# Sequence edits in a minibinder against Hha

The target is the hemolysin expression-modulating protein Hha, from Gammaproteobacteria.

Target sequence: MQHKNKIEWLLQFRRYSTKETVEKMAERIAERLDGNEYLYFQSAVDHRLAELTMNRLYDKIPAKVWHYVK

Starting binder sequence: HSKIKKVEKKLKKVKQEMAKVNRKKRRIFVNAVVKLIKRLESGTISEKELIKAQKRLAKLHKEGLKAHAEFMKQIKALEKELKKLKS

Co-folded model of the target and the binder:
């Protein structure tokens, strides 16, 4: 089965309109992920939650935010 | 089988604890991200403050990845034990 990259995960999570739903779905999916796929997944979840908190879509969160984050 | 049921109960508890820890860490991290975005956009952050915030985000991120990896170790070990008991 092909592992998802960050963009693929983000598009999946953009289907959910509330932080509560995103957190619930992330909780269920995290149990099955490890390694680099979890890294991409967690980045996408954080990105989507930031979008919902800011009430807008970001194609790219400013690079300065992630400067020391992988 | 009593032994299988005990391992399944422990597995469920580990998954529940992982979810709790992940939820807490994620909320802290996302709040820090949002705060930094707002300061960058408003221009209310010095270079020294920006570096400090960036390093904090990196530390939080690393701690979250480490915590998840430790939980997955436990989950995988319990799943392996269940497979043996059910074989």
């Amino acid at each position: 089965m092909q592992h998802k990259n960050k963009i693929e995960w983000l598009l999946q999570f953009r289907r959910y309109s509330t932080k509560e739903t995103v957190e619930k779905m992330a909780e269920r999916i995290a149990e099955r992920l490890d390694g680099n796929e979890y890294l991409y997944f967690q980045s996408a979840v954080d990105h989507r939650l930031a979008e919902l908190t800011m009430n807008r879509l970001y194609d790219k969160i400013p690079a300065k935010v992630w400067h020391y984050v992988k | 089988h009593s032994k299988i049921k005990k391992v399944e109960k422990k597995l469920k508890k580990v998954k529940q604890e992982m979810a709790k820890v992940n939820r807490k860490k994620r909320r802290i991290f996302v709040n820090a991200v949002v705060k930094l975005i707002k300061r960058l956009e408003s221009g209310t952050i010095s270079e020294k403050e920006l570096i400090k915030a960036q390093k904090r985000l990196a530390k939080l991120h690393k701690e979250g990845l480490k915590a998840h990896a430790e939980f997955m170790k436990q989950i995988k070990a319990l799943e392996k034990e269940l497979k043996k008991l059910k074989s």

All structures and outcomes here are computed predictions, not laboratory measurements.

## K38F, E41Y and H68M

With the starting binder as the parent sequence, K38F, E41Y and H68M greatly reduce predicted binding. In the parent's first helix, K38 rests against Hha M54 and E41 forms a salt bridge with Hha R56. In its second helix, H68 lies against Hha A30 and Y38 and hydrogen-bonds to the backbone of Hha L33. Tyrosine cannot supply the charge, nor methionine that hydrogen bond, but the design has no reliable modelled placement, so its new contacts are unknown.

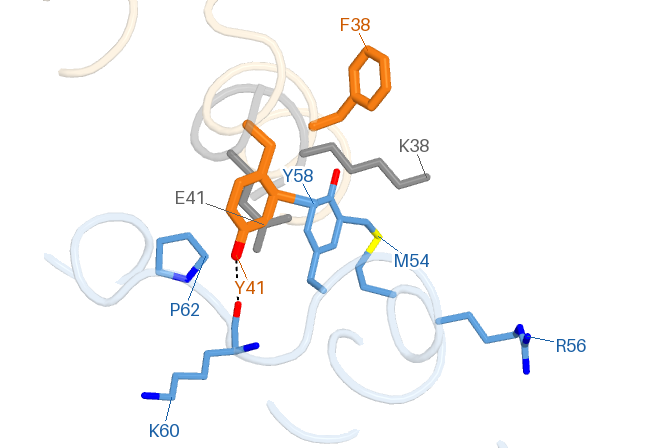
Binder edits E41Y and K38F near Hha M54, R56 and Y58, with old side chains gray, new ones orange and target residues blue. Throughout, dashed lines are the polar contacts of just the one model drawn; the text follows the consensus of the predictions, so the two can differ.

## K15V, R23S, L40V and Q54L

Combining K15V, R23S, L40V and Q54L sharply reduces predicted binding. In the parent sequence, K15 and R23 form salt bridges with Hha E31 and E27, L40 touches Hha K64, and Q54 hydrogen-bonds to that lysine's backbone. The edited binder cannot be placed with confidence. Removing positive charges opposite an acidic stretch of Hha is one plausible cause.

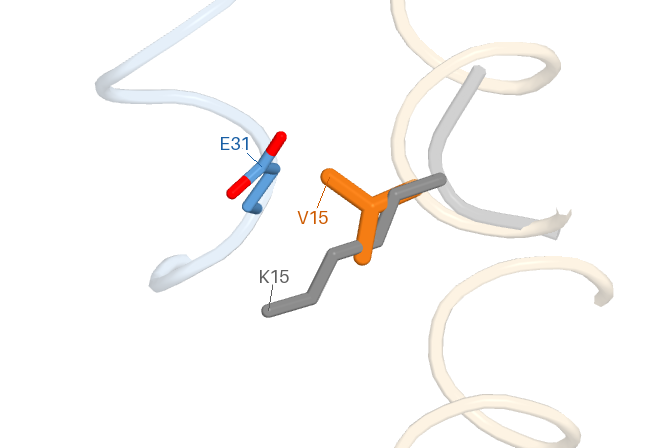
Binder edit K15V beside Hha E31, with the variant laid onto the parent's pose.

## K15N, R23K and H68N

With K15N, R23K and H68N, predicted binding is greatly reduced. Binder N15 still touches Hha E31 but cannot form a salt bridge, and K23, though positive, loses the bridge to Hha E27. Binder N68 keeps contact with Hha Y38 while giving up A30 and the L33 backbone. Losses on both binder helices may contribute.

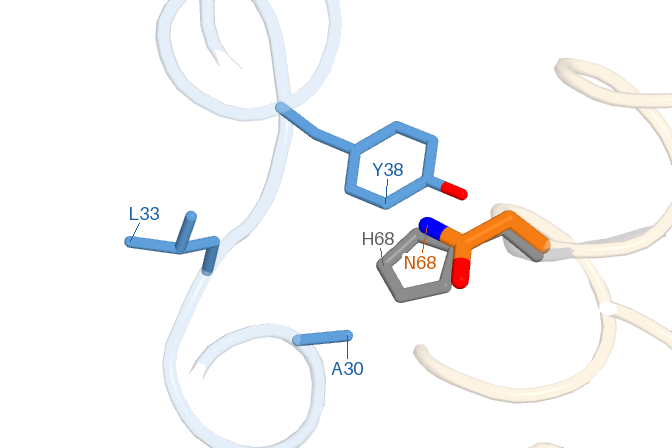
Binder edit H68N with Hha A30, L33 and Y38.

## R26F, I51Y and H68W

The aromatic edits R26F, I51Y and H68W strongly reduce predicted binding. Binder position 26 shifts from Hha L49 to Q42, and the new Y51 reaches Hha Y68. Binder W68 meets Hha G35 and Y38 without histidine's backbone hydrogen bond, and binder K76 loses its salt bridge to Hha D34. The added ring surface apparently does not make up for these polar contacts.

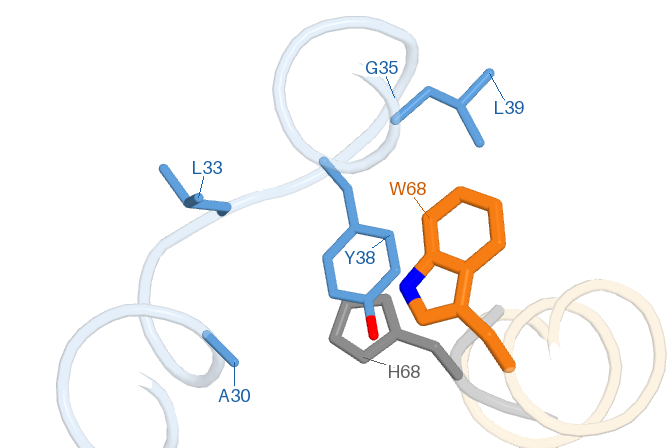
Binder edit H68W among Hha A30, L33, G35 and Y38.

## R26Q, K55L and H68V

The design carrying R26Q, K55L and H68V shows much reduced predicted binding. The replaced side chains lie against Hha L49, Y68 and the A30/Y38 site, respectively. No dependable pose emerges to show what their successors do, although valine has no side-chain group that could bond to the Hha L33 backbone.

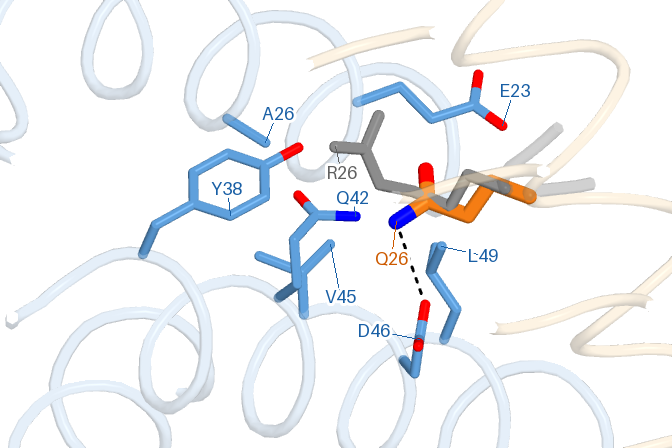
Binder edit R26Q near Hha Q42, V45, D46 and L49.

## L36R, E41D, Q54H and L65K

Together, L36R, E41D, Q54H and L65K leave predicted binding essentially unchanged, and the parent sequence is retained. Binder D41 preserves the salt bridge to Hha R56, and H54 the hydrogen bond to the Hha K64 backbone. Binder R36 loses leucine's contact with Hha V65, while binder K65 stays on Hha L39, trades Y38 for G35 and hydrogen-bonds to N36. Gains and losses may roughly cancel.

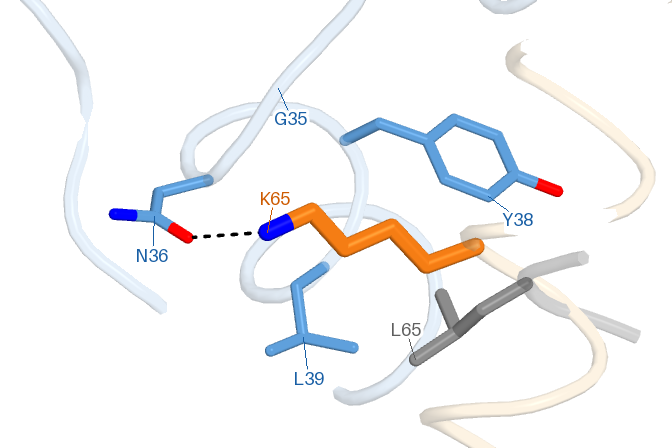
Binder edit L65K with Hha G35, N36, Y38 and L39.

## F29H, K38R, G43K and M72R

F29H, K38R, G43K and M72R improve predicted binding, and this design becomes the parent sequence. Where binder M72 simply touches Hha E31 and D34, R72 adds a salt bridge to D34 and hydrogen bonds to the backbone of E31 and L33. Arginine suits this end of a target helix, where carbonyl groups lie near an acidic side chain.

Binder H29 hydrogen-bonds to Hha D46 and Y68, and binder R26 gains a salt bridge to that aspartate. Binder R38 stays on Hha M54, while K43, in the binder's loop, makes no lasting contact. The new polar contacts are a likely source of the gain, though no edit is tested alone.

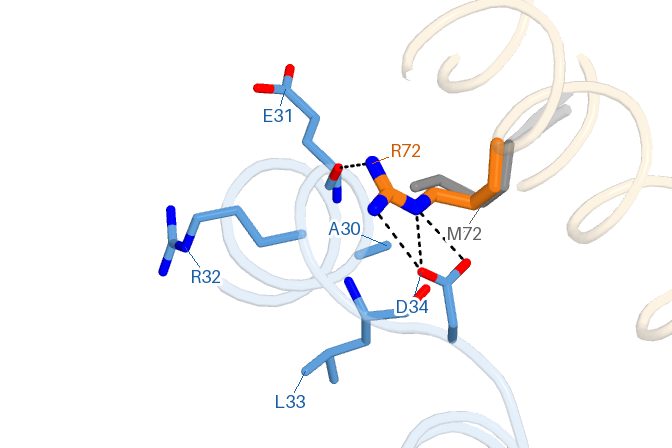
Binder edit M72R beside Hha E31, R32, L33 and D34.

## M18R, A58Y and H68M

Relative to the new parent sequence, M18R, A58Y and H68M reduce predicted binding. Binder R18 forms a salt bridge with Hha E31, but binder K15 loses its own, so one pairing merely replaces another. Binder Y58 extends across Hha Y68, V69 and K70. Meanwhile, M68 keeps only Hha Y38, dropping the hydrogen bonds that the parent's H68 makes to the backbone of Hha A30 and L33, a loss that may outweigh the extra packing.

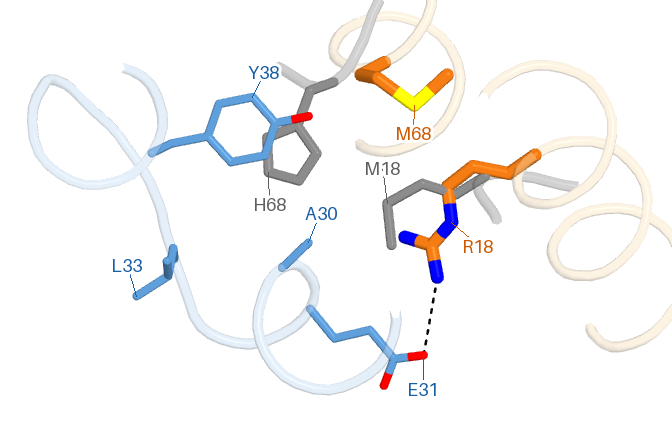
Binder edits H68M and M18R with Hha A30, E31, L33 and Y38.

## Q16R, N22L and K62N

With Q16R, N22L and K62N, predicted binding is improved, and all three edits enter the parent sequence. Direct contacts do not readily explain this: binder positions 16 and 62 have no stable target partner before or after, and L22, like N22, only grazes Hha Y38. Elsewhere, binder M18, H29 and Q54 gain contact with Hha A30, W66 and K64, respectively, while other contacts lapse. Leucine favors helices more than asparagine does and might steady the first helix.

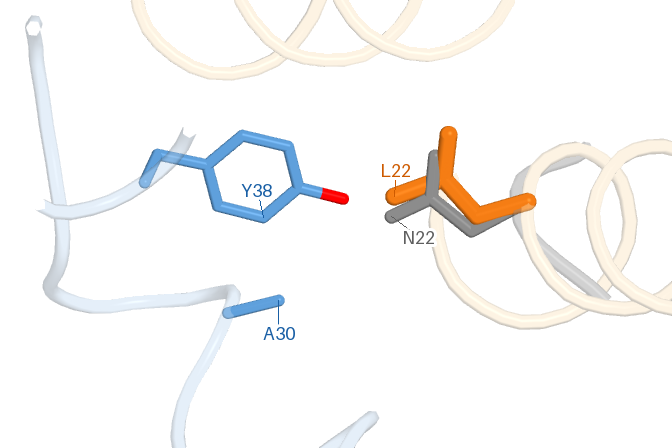
Binder edit N22L near Hha A30 and Y38.

## V30H, L65Q and H68M

Introducing V30H, L65Q and H68M greatly reduces predicted binding. Binder H30 gains a hydrogen bond to Hha T53 but loses valine's contact with Hha D46. One turn along, binder V34 separates from Hha A50 and M54, suggesting that the larger ring disturbs a close fit. Binder Q65 retains only Hha L39, and M68 again lacks the backbone hydrogen bonds.

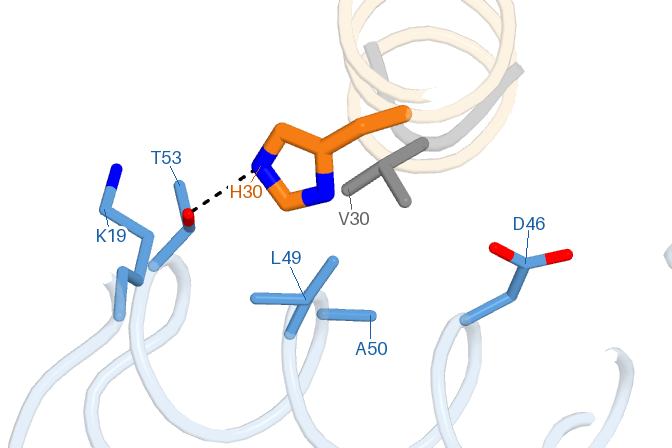
Binder edit V30H among Hha D46, L49, A50 and T53.

## K15E, L65Y and K76Y

After K15E, L65Y and K76Y, predicted binding is reduced. Binder E15 puts a negative charge beside Hha E31, turning a salt bridge into a probable repulsion, and Y76 loses the bridge to Hha D34. Binder Y65 keeps Hha L39 and has a backbone hydrogen bond with Hha Q42, but leaves Y38. A poorer charge match is a reasonable explanation.

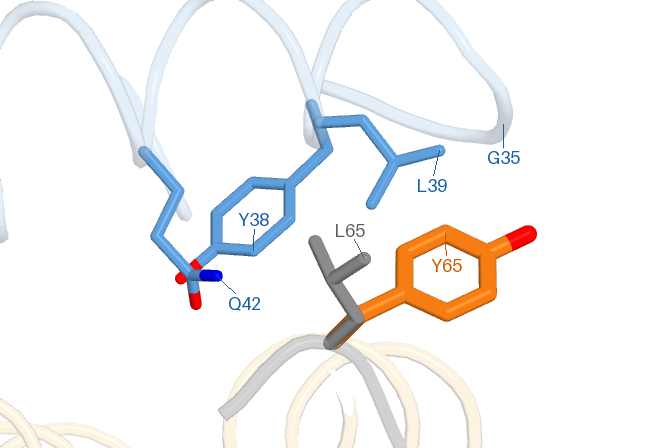
Binder edit L65Y with Hha G35, Y38, L39 and Q42.

## R23Y, R27N and H68L

R23Y, R27N and H68L bring a large reduction in predicted binding. The parent's arginines pair with Hha E27 and E23, and its histidine bonds to the Hha backbone. The replacements lack the chemistry for those salt bridges and backbone bonds, which may be why the modelled complex is too uncertain to assign contacts.

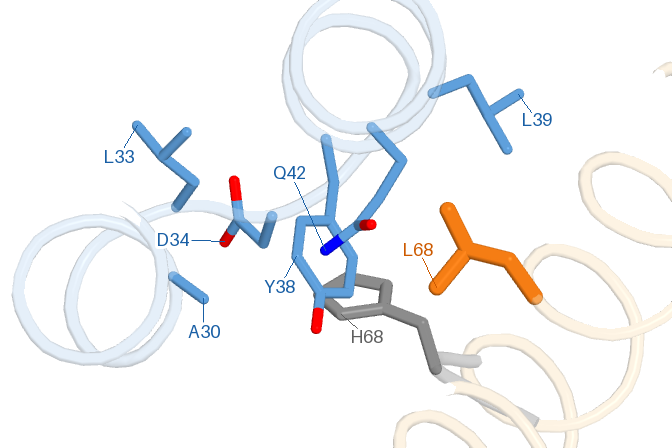
Binder edit H68L near Hha A30, L33, D34 and Y38.

## L36F, R38P, H68V and K76N

For the design with L36F, R38P, H68V and K76N, predicted binding is sharply reduced. Binder F36 still meets Hha V65, but P38 scarcely reaches Hha M54, and proline tends to distort helices. Binder V68 touches only Hha Y38, N76 loses the bridge to Hha D34, and R72 no longer rests on Hha E31 and R32. This part of the second helix appears to loosen its hold.

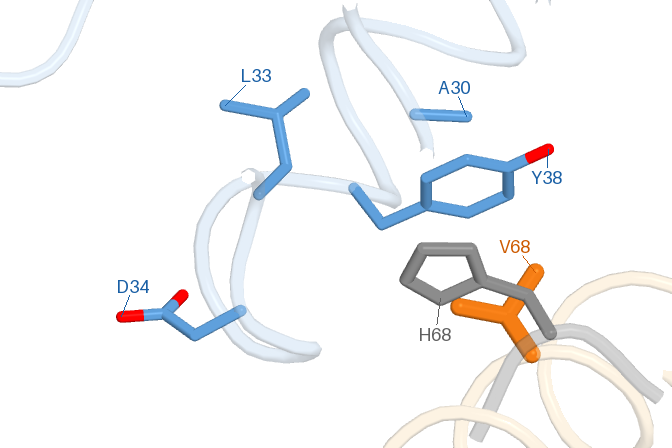
Binder edit H68V with Hha A30, L33, D34 and Y38.

## R23H, L40S, K55L and H68Y

The edits R23H, L40S, K55L and H68Y reduce predicted binding. Binder Y68 preserves the hydrogen bonds to the backbone of Hha A30 and L33, and binder L55 gains contact with Hha Y68. However, binder positions 23 and 76 lose their salt bridges to Hha E27 and D34, and the small S40 only brushes Hha K64. Keeping the backbone bonds seems insufficient when these other contacts go.

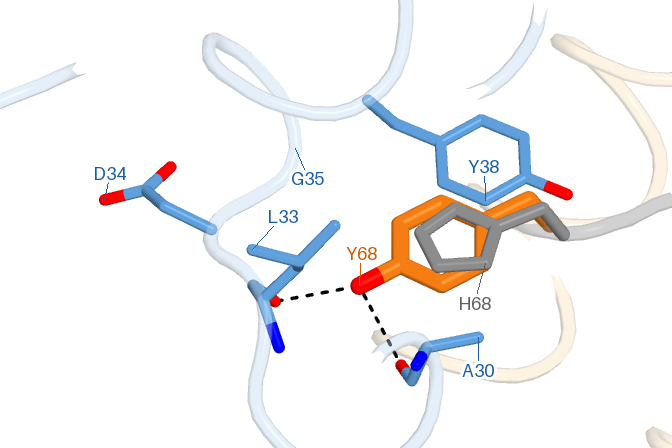
Binder edit H68Y beside Hha A30, L33 and Y38.

## K15I, L22N and H29F

K15I, combined with the reversions L22N and H29F, reduces predicted binding. Binder I15 touches Hha E31 without a salt bridge, and F29 lies against Hha D46 and W66 without histidine's hydrogen bond. Binder N22 remains at the fringe of the interface, while M18 loses contact with Hha A30. Any of these changes could contribute.

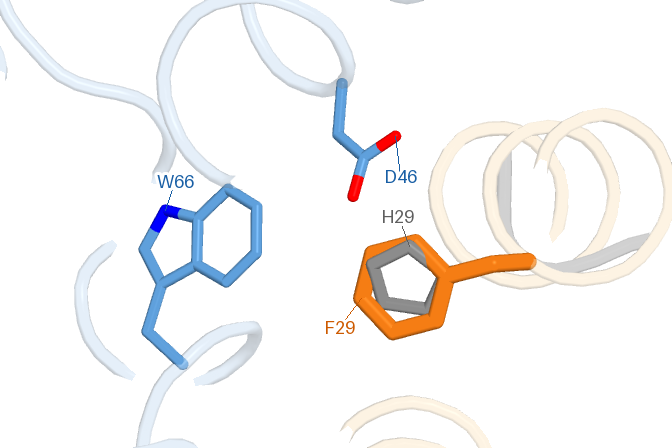
Binder edit H29F with Hha D46 and W66.

## K15M, R26M and H29W

With K15M, R26M and H29W, predicted binding is strongly reduced. The methionines still contact the target but forfeit the salt bridges to Hha E31 and D46. Binder W29 keeps a hydrogen bond to Hha D46, yet binder V30, V33 and L57 lose contact with Hha D46, W66 and V65, respectively. Both lost charge and crowding by tryptophan are plausible causes.

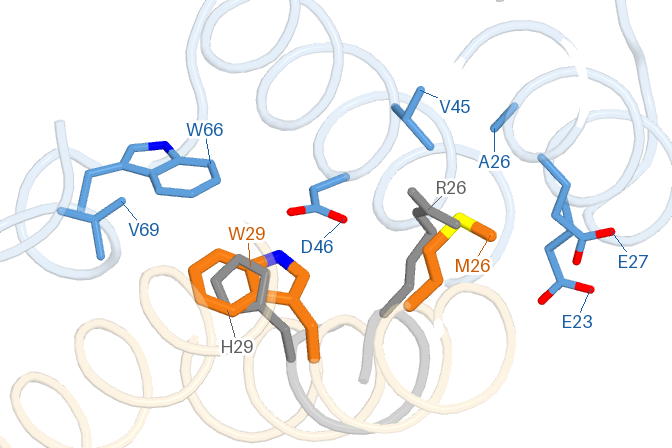
Binder edits R26M and H29W near Hha E23, A26, D46 and W66.

## H29F, L65I and R72M

Making H29F, L65I and R72M together reduces predicted binding. Binder I65 keeps leucine's partners, Hha Y38, L39 and Q42. In contrast, M72 only touches Hha E31, without arginine's backbone hydrogen bonds or its salt bridge to Hha D34. Hha D46 also loses its polar links to binder positions 26 and 29. The result is consistent with a useful role for R72, without isolating it.

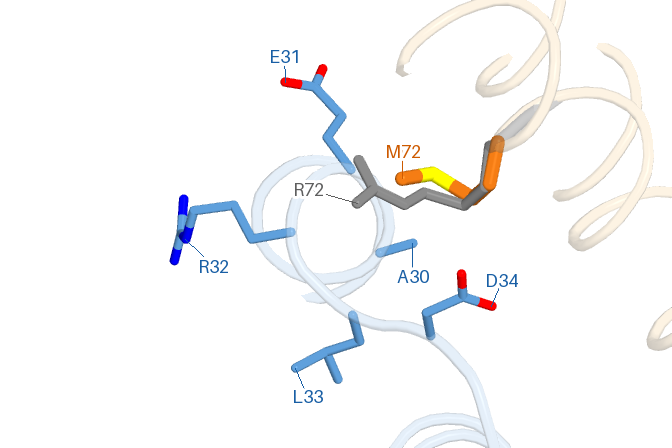
Binder edit R72M beside Hha E31, R32, L33 and D34.

## H29F, R38K and I51K

H29F, R38K and I51K leave predicted binding about unchanged and are not carried forward. Binder F29 stays against Hha D46 and W66, K38 stays on Hha M54, and position 51 still has no steady partner. The hydrogen bond from binder H29 thus appears dispensable here, which suggests that the accompanying edits matter more in the earlier designs containing H29F.

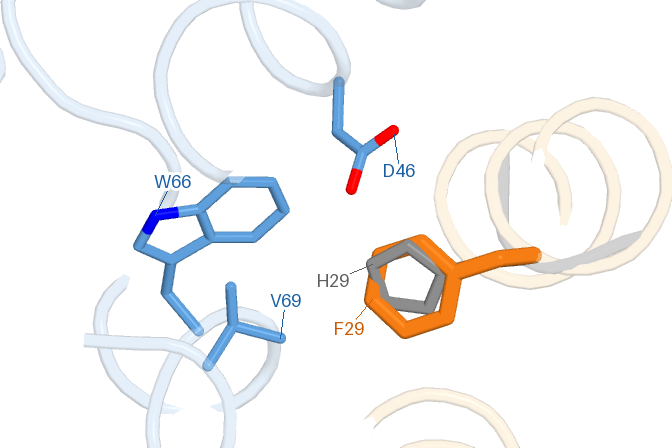
Binder edit H29F near Hha D46, W66 and V69.

## R23K, V33E and H68I

The combination of R23K, V33E and H68I greatly reduces predicted binding. The parent's V33 sits against the hydrophobic Hha residues V65 and W66, whereas E33 loses that packing and brings a negative charge close to Hha D46. Binder K23 again misses the salt bridge to Hha E27, and I68 retains only Hha Y38. Each edit has a plausible cost.

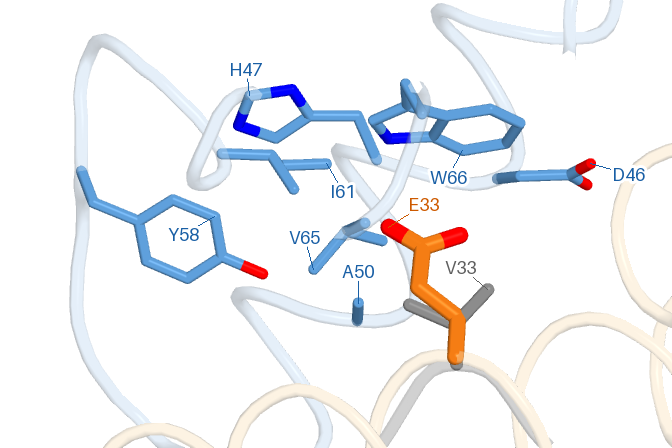
Binder edit V33E among Hha D46, V65 and W66.

## Q16R, N22L, F29H, K38R, G43K, K62N and M72R combined

The best design carries F29H, K38R, G43K and M72R together with Q16R, N22L and K62N. Its predicted binding is greatly improved over the starting binder, and its interface is modelled with confidence.

Final binder sequence: HSKIKKVEKKLKKVKREMAKVLRKKRRIHVNAVVKLIRRLESKTISEKELIKAQKRLAKLHNEGLKAHAEFRKQIKALEKELKKLKS

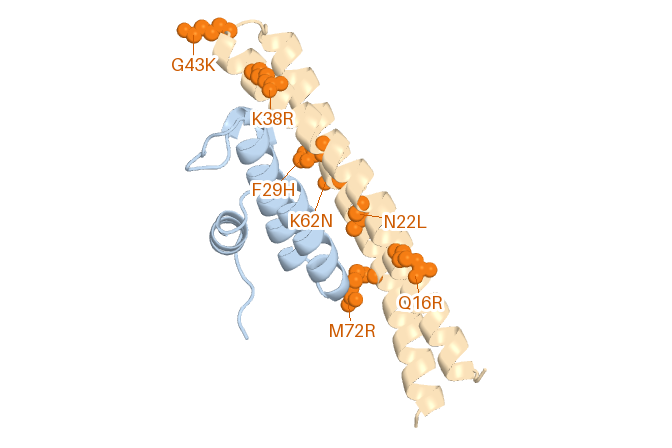
The whole final complex, with Hha pale blue, the binder pale orange and side chains that differ from the start as orange spheres.

## What Hha wants from a binder

The predictions favor positive side chains facing Hha's acidic residues: binder K15 opposite E31, R23 opposite E27, R27 opposite E23, R26 opposite D46, and R72 and K76 opposite D34. They also favor hydrogen-bond donors for the Hha backbone from A30 to L33, supplied by binder H68 and R72. Every design that replaces H68 has reduced predicted binding, although each also carries other edits.

The favored design places compact hydrophobic side chains at binder positions 30, 33 and 34, against Hha L49, A50, M54, V65 and W66. There is more latitude at binder position 29 (histidine or phenylalanine), 38 (lysine or arginine) and 41 (glutamate or aspartate, facing Hha R56).

Because the edits come in groups, single-position advice remains an inference. The predictions argue against removing the salt bridges, even by swapping binder R23 for lysine, and against placing acidic residues beside Hha E31 or D46. They also disfavor extra bulk at binder positions 29 and 30, proline within the contacting helix, and side chains at binder positions 68 and 72 that cannot hydrogen-bond to the target backbone.